A tyrosine sat on a loop of our target, an Fe-S oxidoreductase from Aquitalea, and both helices of an 82-residue minibinder met it there.

Here was the target: MQNLYIAPTSSTPEVNFQFDRHQLSLRGESYPENAHAFFGPIMQAIQAYLPTLHSTQVTLDVQLAYFNSSSTKVLLELFSLFNDAAVAGNYVTLNWHYIEDDETILEFGQEVADDFTALDFNPCALVE

And here was the starting binder: RRRRRRRRRRRRRRRRRRRSSNITMFIKFLKLRLKRLQRVVKKLKGGGGEFSEESIALMKEIARIARHIRRDVEDLAKLLRQ

Predicted starting complex, target first:
Amino acid sequence: MQNLYIAPTSSTPEVNFQFDRHQLSLRGESYPENAHAFFGPIMQAIQAYLPTLHSTQVTLDVQLAYFNSSSTKVLLELFSLFNDAAVAGNYVTLNWHYIEDDETILEFGQEVADDFTALDFNPCALVE
Amino acid sequence: RRRRRRRRRRRRRRRRRRRSSNITMFIKFLKLRLKRLQRVVKKLKGGGGEFSEESIALMKEIARIARHIRRDVEDLAKLLRQ
């Protein structure tokens, strides 16, 4: 399984999927003009990666200061896949990074934790 | 029987929450972002309007929140065109 790196742009996050180390991250902002074009290869890589795991520890770091509705939809699909992997016997940690005064990001993370209960959800406050 | 009814109601409620929460969540999060903007503007007014390091940081935060609200508006406009 080859690692996936996508450099950040003003409207799309840095994608750093170190599959060989089971350490994955999304950092920046996400409002791509064409969500399918941006997220398609990302979702394909995740869908190929997760079935290879057997009692494996995986860490996903998400640090998104803004994401639009199409990105939200994809993020929820992504977290559902990781939740299924956790149900299957893996140890999946979601580190949710948020600016302490930004209730929008924190509240979304809390909804994710409520919906995807097999994930080890870890809210990580960012110090400005 | 009663346990099955509870599970079916919970699954239906979860599905309804997901569908209506796409729009409801958008509105909820936009309201939170506007509330945060109001808080930061209030802090800036309390600072007396000088170009201190604190006032500059607050102005940068206002600009960042405003950019995110603009992106929310653009996102809404795209949703209405579909």
């Amino acid at each position: 399984m080859q690692n996936l790196y996508i450099a950040p742009t003003s409207s799309t996050p840095e994608v750093n999927f170190q599959f060989d180390r089971h350490q994955l991250s999304l950092r920046g902002e996400s409002y791509p003009e064409n969500a399918h074009a941006f997220f398609g290869p990302i979702m394909q890589a995740i869908q190929a990666y997760l079935p290879t795991l057997h009692s494996t520890q995986v860490t996903l770091d998400v640090q998104l200061a803004y994401f639009n509705s199409s990105s939200t939809k994809v993020l929820l699909e992504l977290f559902s896949l990781f939740n299924d992997a956790a149900v299957a016997g893996n140890y999946v940690t979601l580190n949710w990074h948020y600016i302490e005064d930004d209730e929008t990001i924190l509240e979304f993370g809390q909804e994710v934790a409520d919906d995807f209960t097999a994930l080890d959800f870890n809210p990580c406050a960012l110090v400005e | 029987r009663r346990r099955r009814r509870r599970r079916r109601r919970r699954r239906r409620r979860r599905r309804r929450r997901r569908r209506s929460s796409n729009i409801t969540m958008f509105i909820k999060f936009l309201k939170l972002r506007l509330k945060r903007l109001q808080r930061v503007v209030k802090k800036l007014k309390g600072g007396g309007g000088e170009f201190s390091e604190e006032s500059i940081a607050l102005m940068k935060e206002i600009a960042r929140i405003a950019r995110h609200i603009r992106r929310d508006v653009e996102d809404l406009a795209k949703l209405l065109r579909q």

The structures and outcomes you'll see were all predicted by a model, and none was tested experimentally.

That tyrosine was the target's Y66, touched by binder residues R33, H68, R71 and D72. The binder's first helix also ran along an acidic stretch of the target, from D101 to E111. Each variant was built on the best design so far, which I'll call the parent.

The first variant, R18E with F26R and K28R, was predicted to bind more tightly than the start. On the first helix, F26 had made no lasting contact, whereas arginine lay against target N68 and S69 and hydrogen-bonded to T72 and the F67 backbone. Position 28 kept its salt bridge to target E107 but lost E111, and position 18 stayed off the interface. The new polar contacts may have helped, though no replacement was tested alone. All three were carried forward.

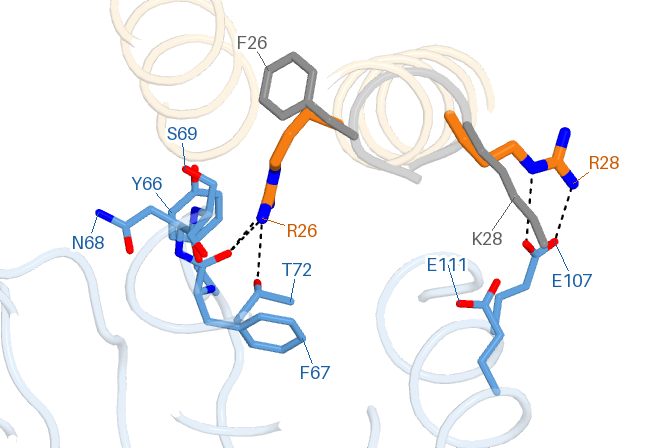
F26R and K28R near target F67, T72 and E107, with old side chains gray, new ones orange and target residues blue. In every panel, a dashed line is a polar contact in that particular model; a bond that most other predictions lack is treated as absent in the text.

The R36Y, V40K variant's modelled grip was far looser. R36 had paired with target D101 and D102, while V40 had only grazed D101. The variant could not be placed reliably, so blaming the lost salt bridges is an inference.

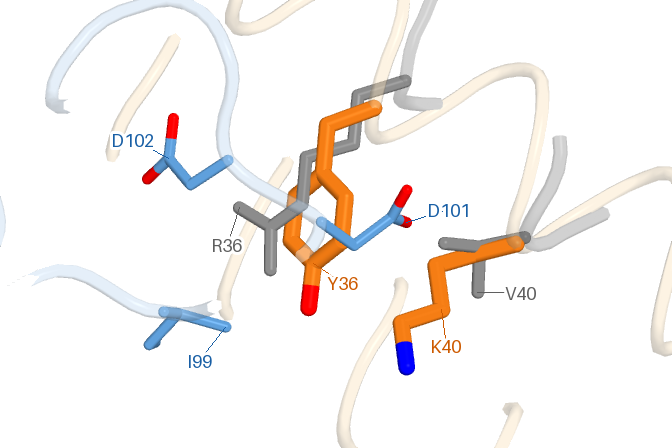
R36Y and V40K laid onto the parent's pose, beside target D101 and D102.

For R39G with L79Q, the model expected binding to fall. Glycine gave up R39's salt bridges to target D101 and E103, and may have loosened the first helix. On the second, Q79 hydrogen-bonded to target S69, where leucine had simply rested.

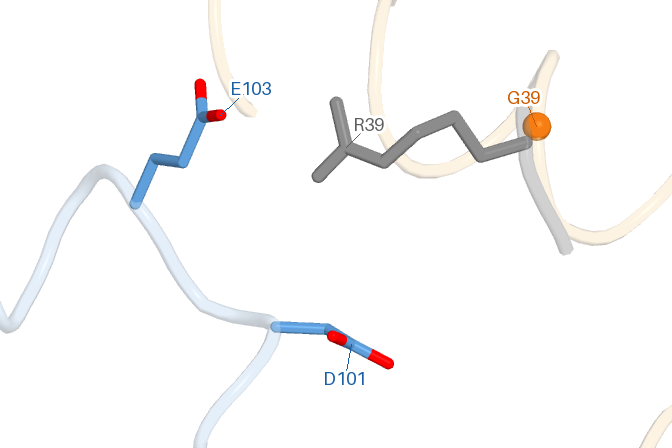
R39G beside target D101 and E103.

Let's talk about R26L with L32E, which left predicted binding about the same. Leucine dropped R26's contacts, and position 32, formerly nestled against target E103 and T104, now put a negative charge near E107. Binder R28 regained target E111, but the contacts don't really explain this tolerance. The parent stayed.

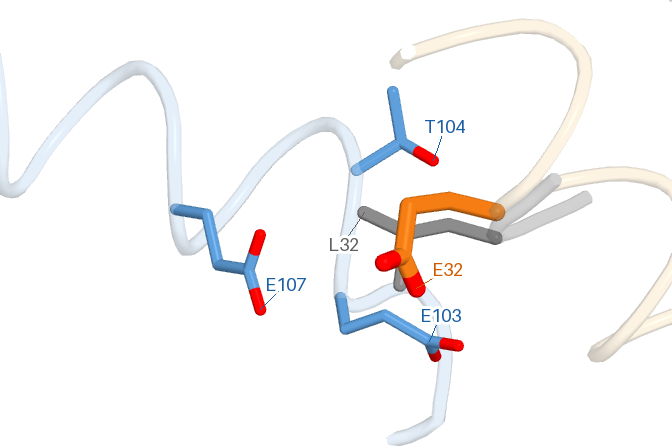
L32E beside target E103, T104 and E107.

The R33P and R67E replacements sharply reduced computed affinity. R33 had leaned on target Y66 and T104; proline kept only Y66, and the binder sat differently. Position 67 lost a faint touch on target E29. Proline lacks the backbone hydrogen a helix needs, which may have contributed.

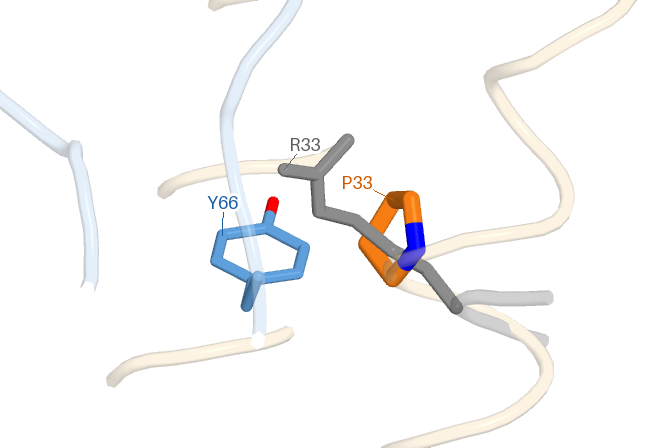
R33P beside target Y66, with the parent laid onto the new pose.

The R28K, R39L variant was expected to bind less tightly than the parent. Lysine recovered the salt bridge to target E111, but leucine abandoned target D101 and E103. Since leucine suits helices, the likelier common thread with R39G was the missing arginine contacts.

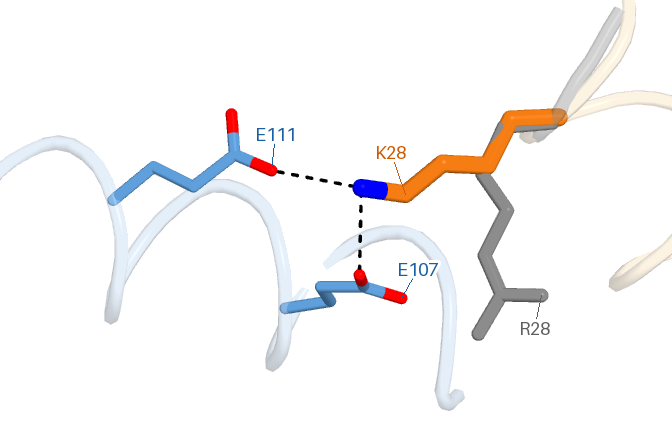
R28K beside target E107 and E111.

With L32V, R36M and K78E, the predicted grip was looser. Valine preserved the contacts with target E103 and T104, and position 78 had no steady partner either way. Methionine still touched target D102 but could not form R36's salt bridges, again suggesting that charge mattered there.

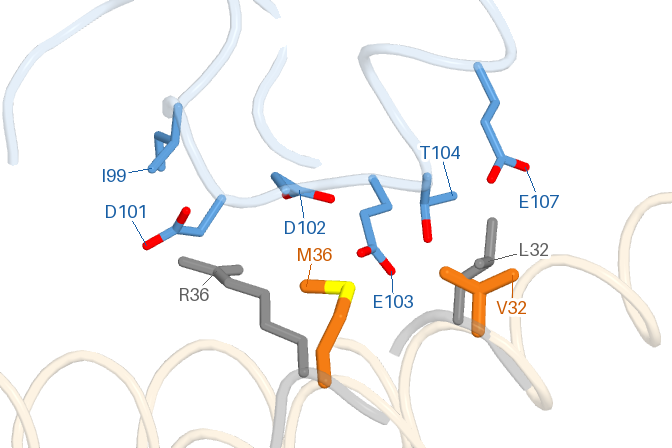
R36M and L32V beside target D101, D102, E103 and T104.

For R10G, R33H and H68Y, the model expected binding to fall steeply. Position 10 lay outside the interface. H33 kept target Y66 but lost T104, while Y68, on the second helix, kept its hydrogen bond to target E29 and traded A65 for Y31. The binder shifted, and its F29 came away from target F108.

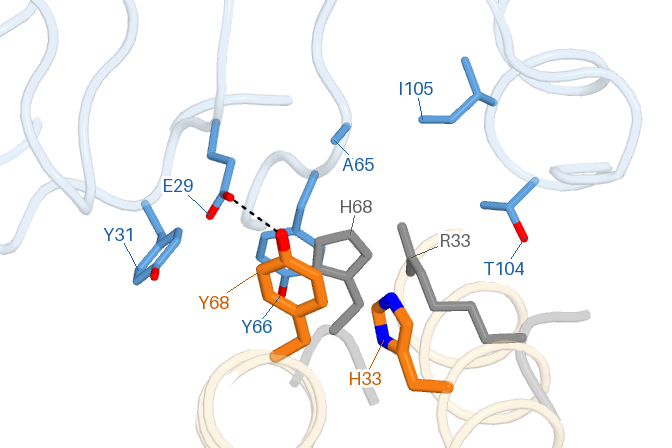
H68Y and R33H among target E29, Y31, Y66 and T104.

Now take R33H and H68Y with R71L, which left predicted binding roughly unchanged. This time H33 retained target T104, and Y68 retained target A65. Leucine lost R71's hydrogen bond to target Y31 but still lay against Y31 and Y66. Perhaps it offset the other replacements, although this variant also kept binder R10. The parent stood.

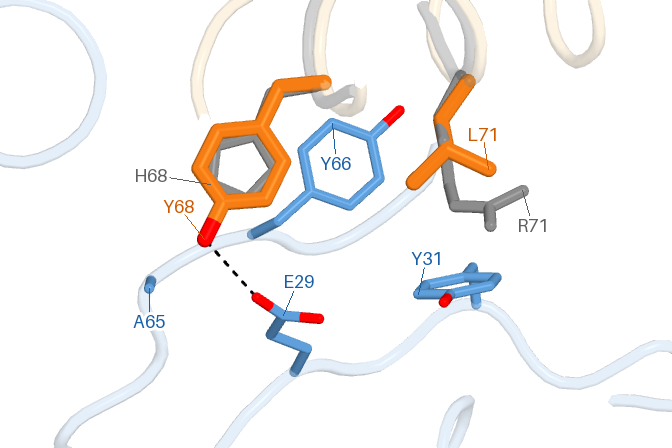
H68Y and R71L beside target E29, Y31, A65 and Y66.

The F29W, R36E and R71F replacements reduced predicted affinity. Tryptophan added target F67 to F29's neighbours, target T104 and F108, though a backbone hydrogen bond to T104 went. F71 stayed against target Y31 and Y66. E36, however, faced target D102 with a like charge, a plausible source of the loss.

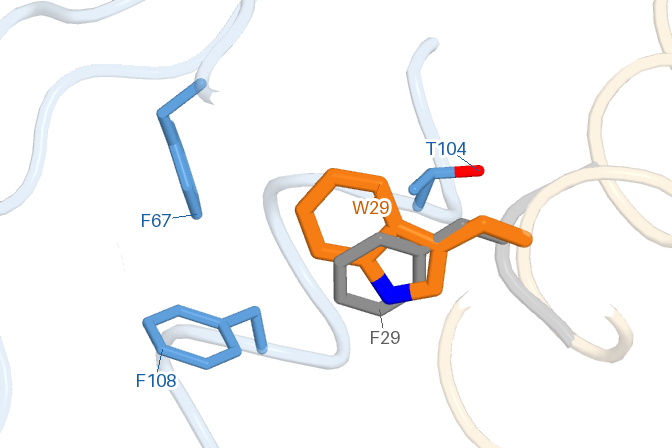
F29W beside target F67, T104 and F108.

The R28L, R33Q, R71G variant was predicted to bind far less tightly. These arginines had engaged target E107, T104, Y66 and Y31, so both helices were altered at once. With no trustworthy pose, I can't divide the blame.

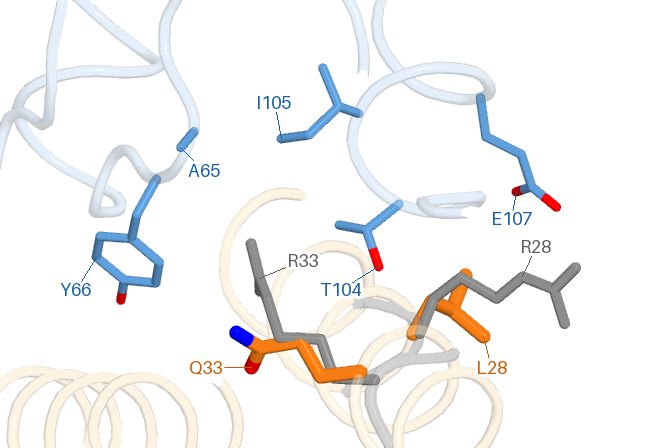
R28L and R33Q laid onto the parent's pose, near target Y66, T104 and E107.

With M25H, R33M and K78S, the computed grip was much looser. M25 had rested on target T72 and F108, R33 had spanned target Y66 and T104, and K78 had been free. The new contacts could not be modelled with confidence.

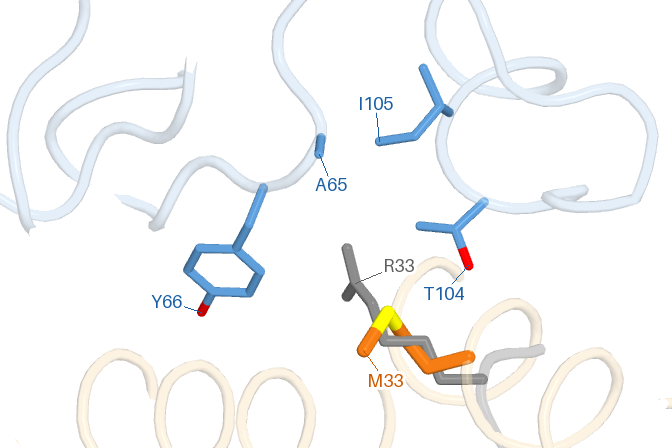
R33M laid onto the parent's pose, beside target Y66 and T104.

For R33M with L79Q, the model expected binding to drop sharply, and again offered no dependable pose. L79 had touched target S69, and its glutamine replacement had appeared earlier in a milder loss. That cast suspicion on R33M, perhaps because methionine offers no polar tip near the target's acidic stretch.

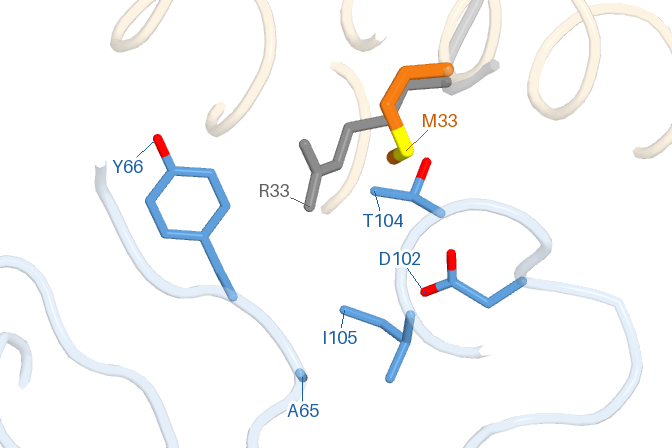
R33M laid onto the parent's pose, near target Y66, D102 and T104.

Let's talk about E61K with R71L, which helped predicted binding. E61, on the second helix, had lacked a steady partner, whereas lysine formed salt bridges with target D101 and E128. Binder R39 meanwhile lost its own bridge to D101. L71 gave up the hydrogen bond to target Y31 but kept nonpolar contact with the Y31 and Y66 rings. Either replacement could have contributed, and both entered the new parent.

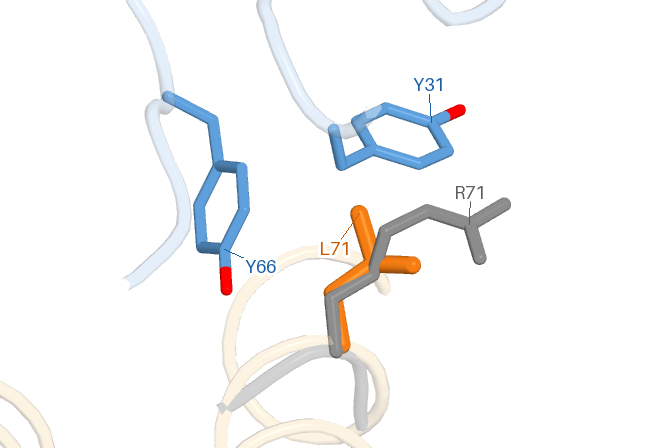
R71L beside target Y31 and Y66.

The R33M, R36K and D75Y replacements greatly reduced modelled affinity. R36 had been pairing with target D101, D102 and E128, and D75 hydrogen-bonding to target S69. Lysine preserved the charge, yet as with every R33M variant, no reliable pose emerged.

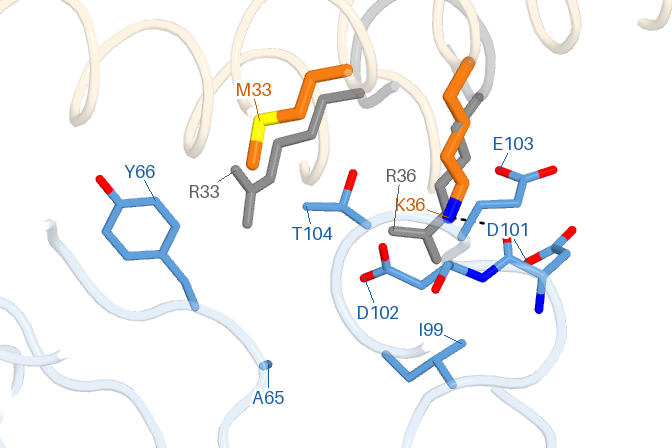
R36K and R33M near target Y66, D101, D102 and T104.

The R26Y, D75Y variant was expected to bind less tightly than the parent. Y26 reached the backbone of target S69 but lost arginine's hydrogen bonds to target Y66, F67 and T72. Y75 lay against target Y31 and N68, giving up aspartate's hydrogen bonds to S69. Bulky rings may have suited this polar patch poorly.

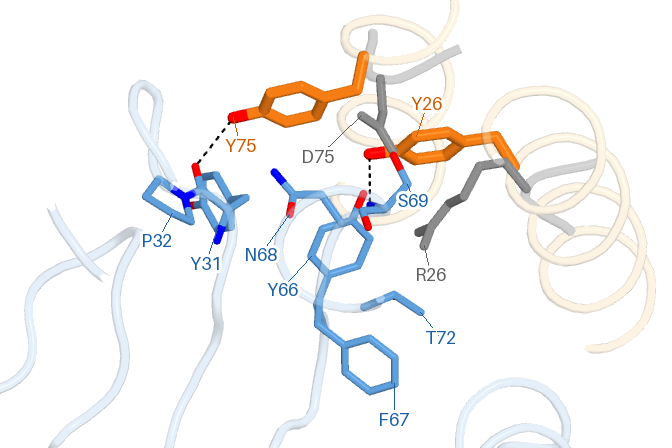
R26Y and D75Y among target Y31, Y66, N68, S69 and T72.

So the best design carried R18E, F26R, K28R, E61K and R71L, and was predicted to bind far better than the start, with a confidently modelled interface.

Here was its sequence: RRRRRRRRRRRRRRRRRERSSNITMRIRFLKLRLKRLQRVVKKLKGGGGEFSEESIALMKKIARIARHIRLDVEDLAKLLRQ

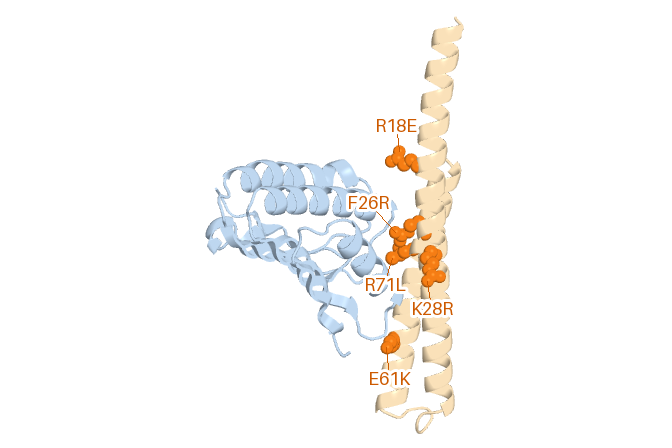
The final complex, with the target pale blue, the binder pale orange and side chains changed from the start as orange spheres.

What did this target want? The predictions favored positive charge facing its D101, D102, E103 and E128, supplied by binder R36, R39 and K61. Around target Y66 and Y31, they favored binder R33, H68 and D72, with leucine sufficient at 71. Binder F29 and L32 provided nonpolar contact near target T104, while binder R26 and D75 provided hydrogen bonds around target S69, although positions 26 and 32 tolerated a joint change.

The predictions went against variants that removed the positive charge at binder positions 36 or 39, put proline, methionine or glutamine at 33, or put tyrosine at 75. Every replacement travelled with others, so each preference remains an inference.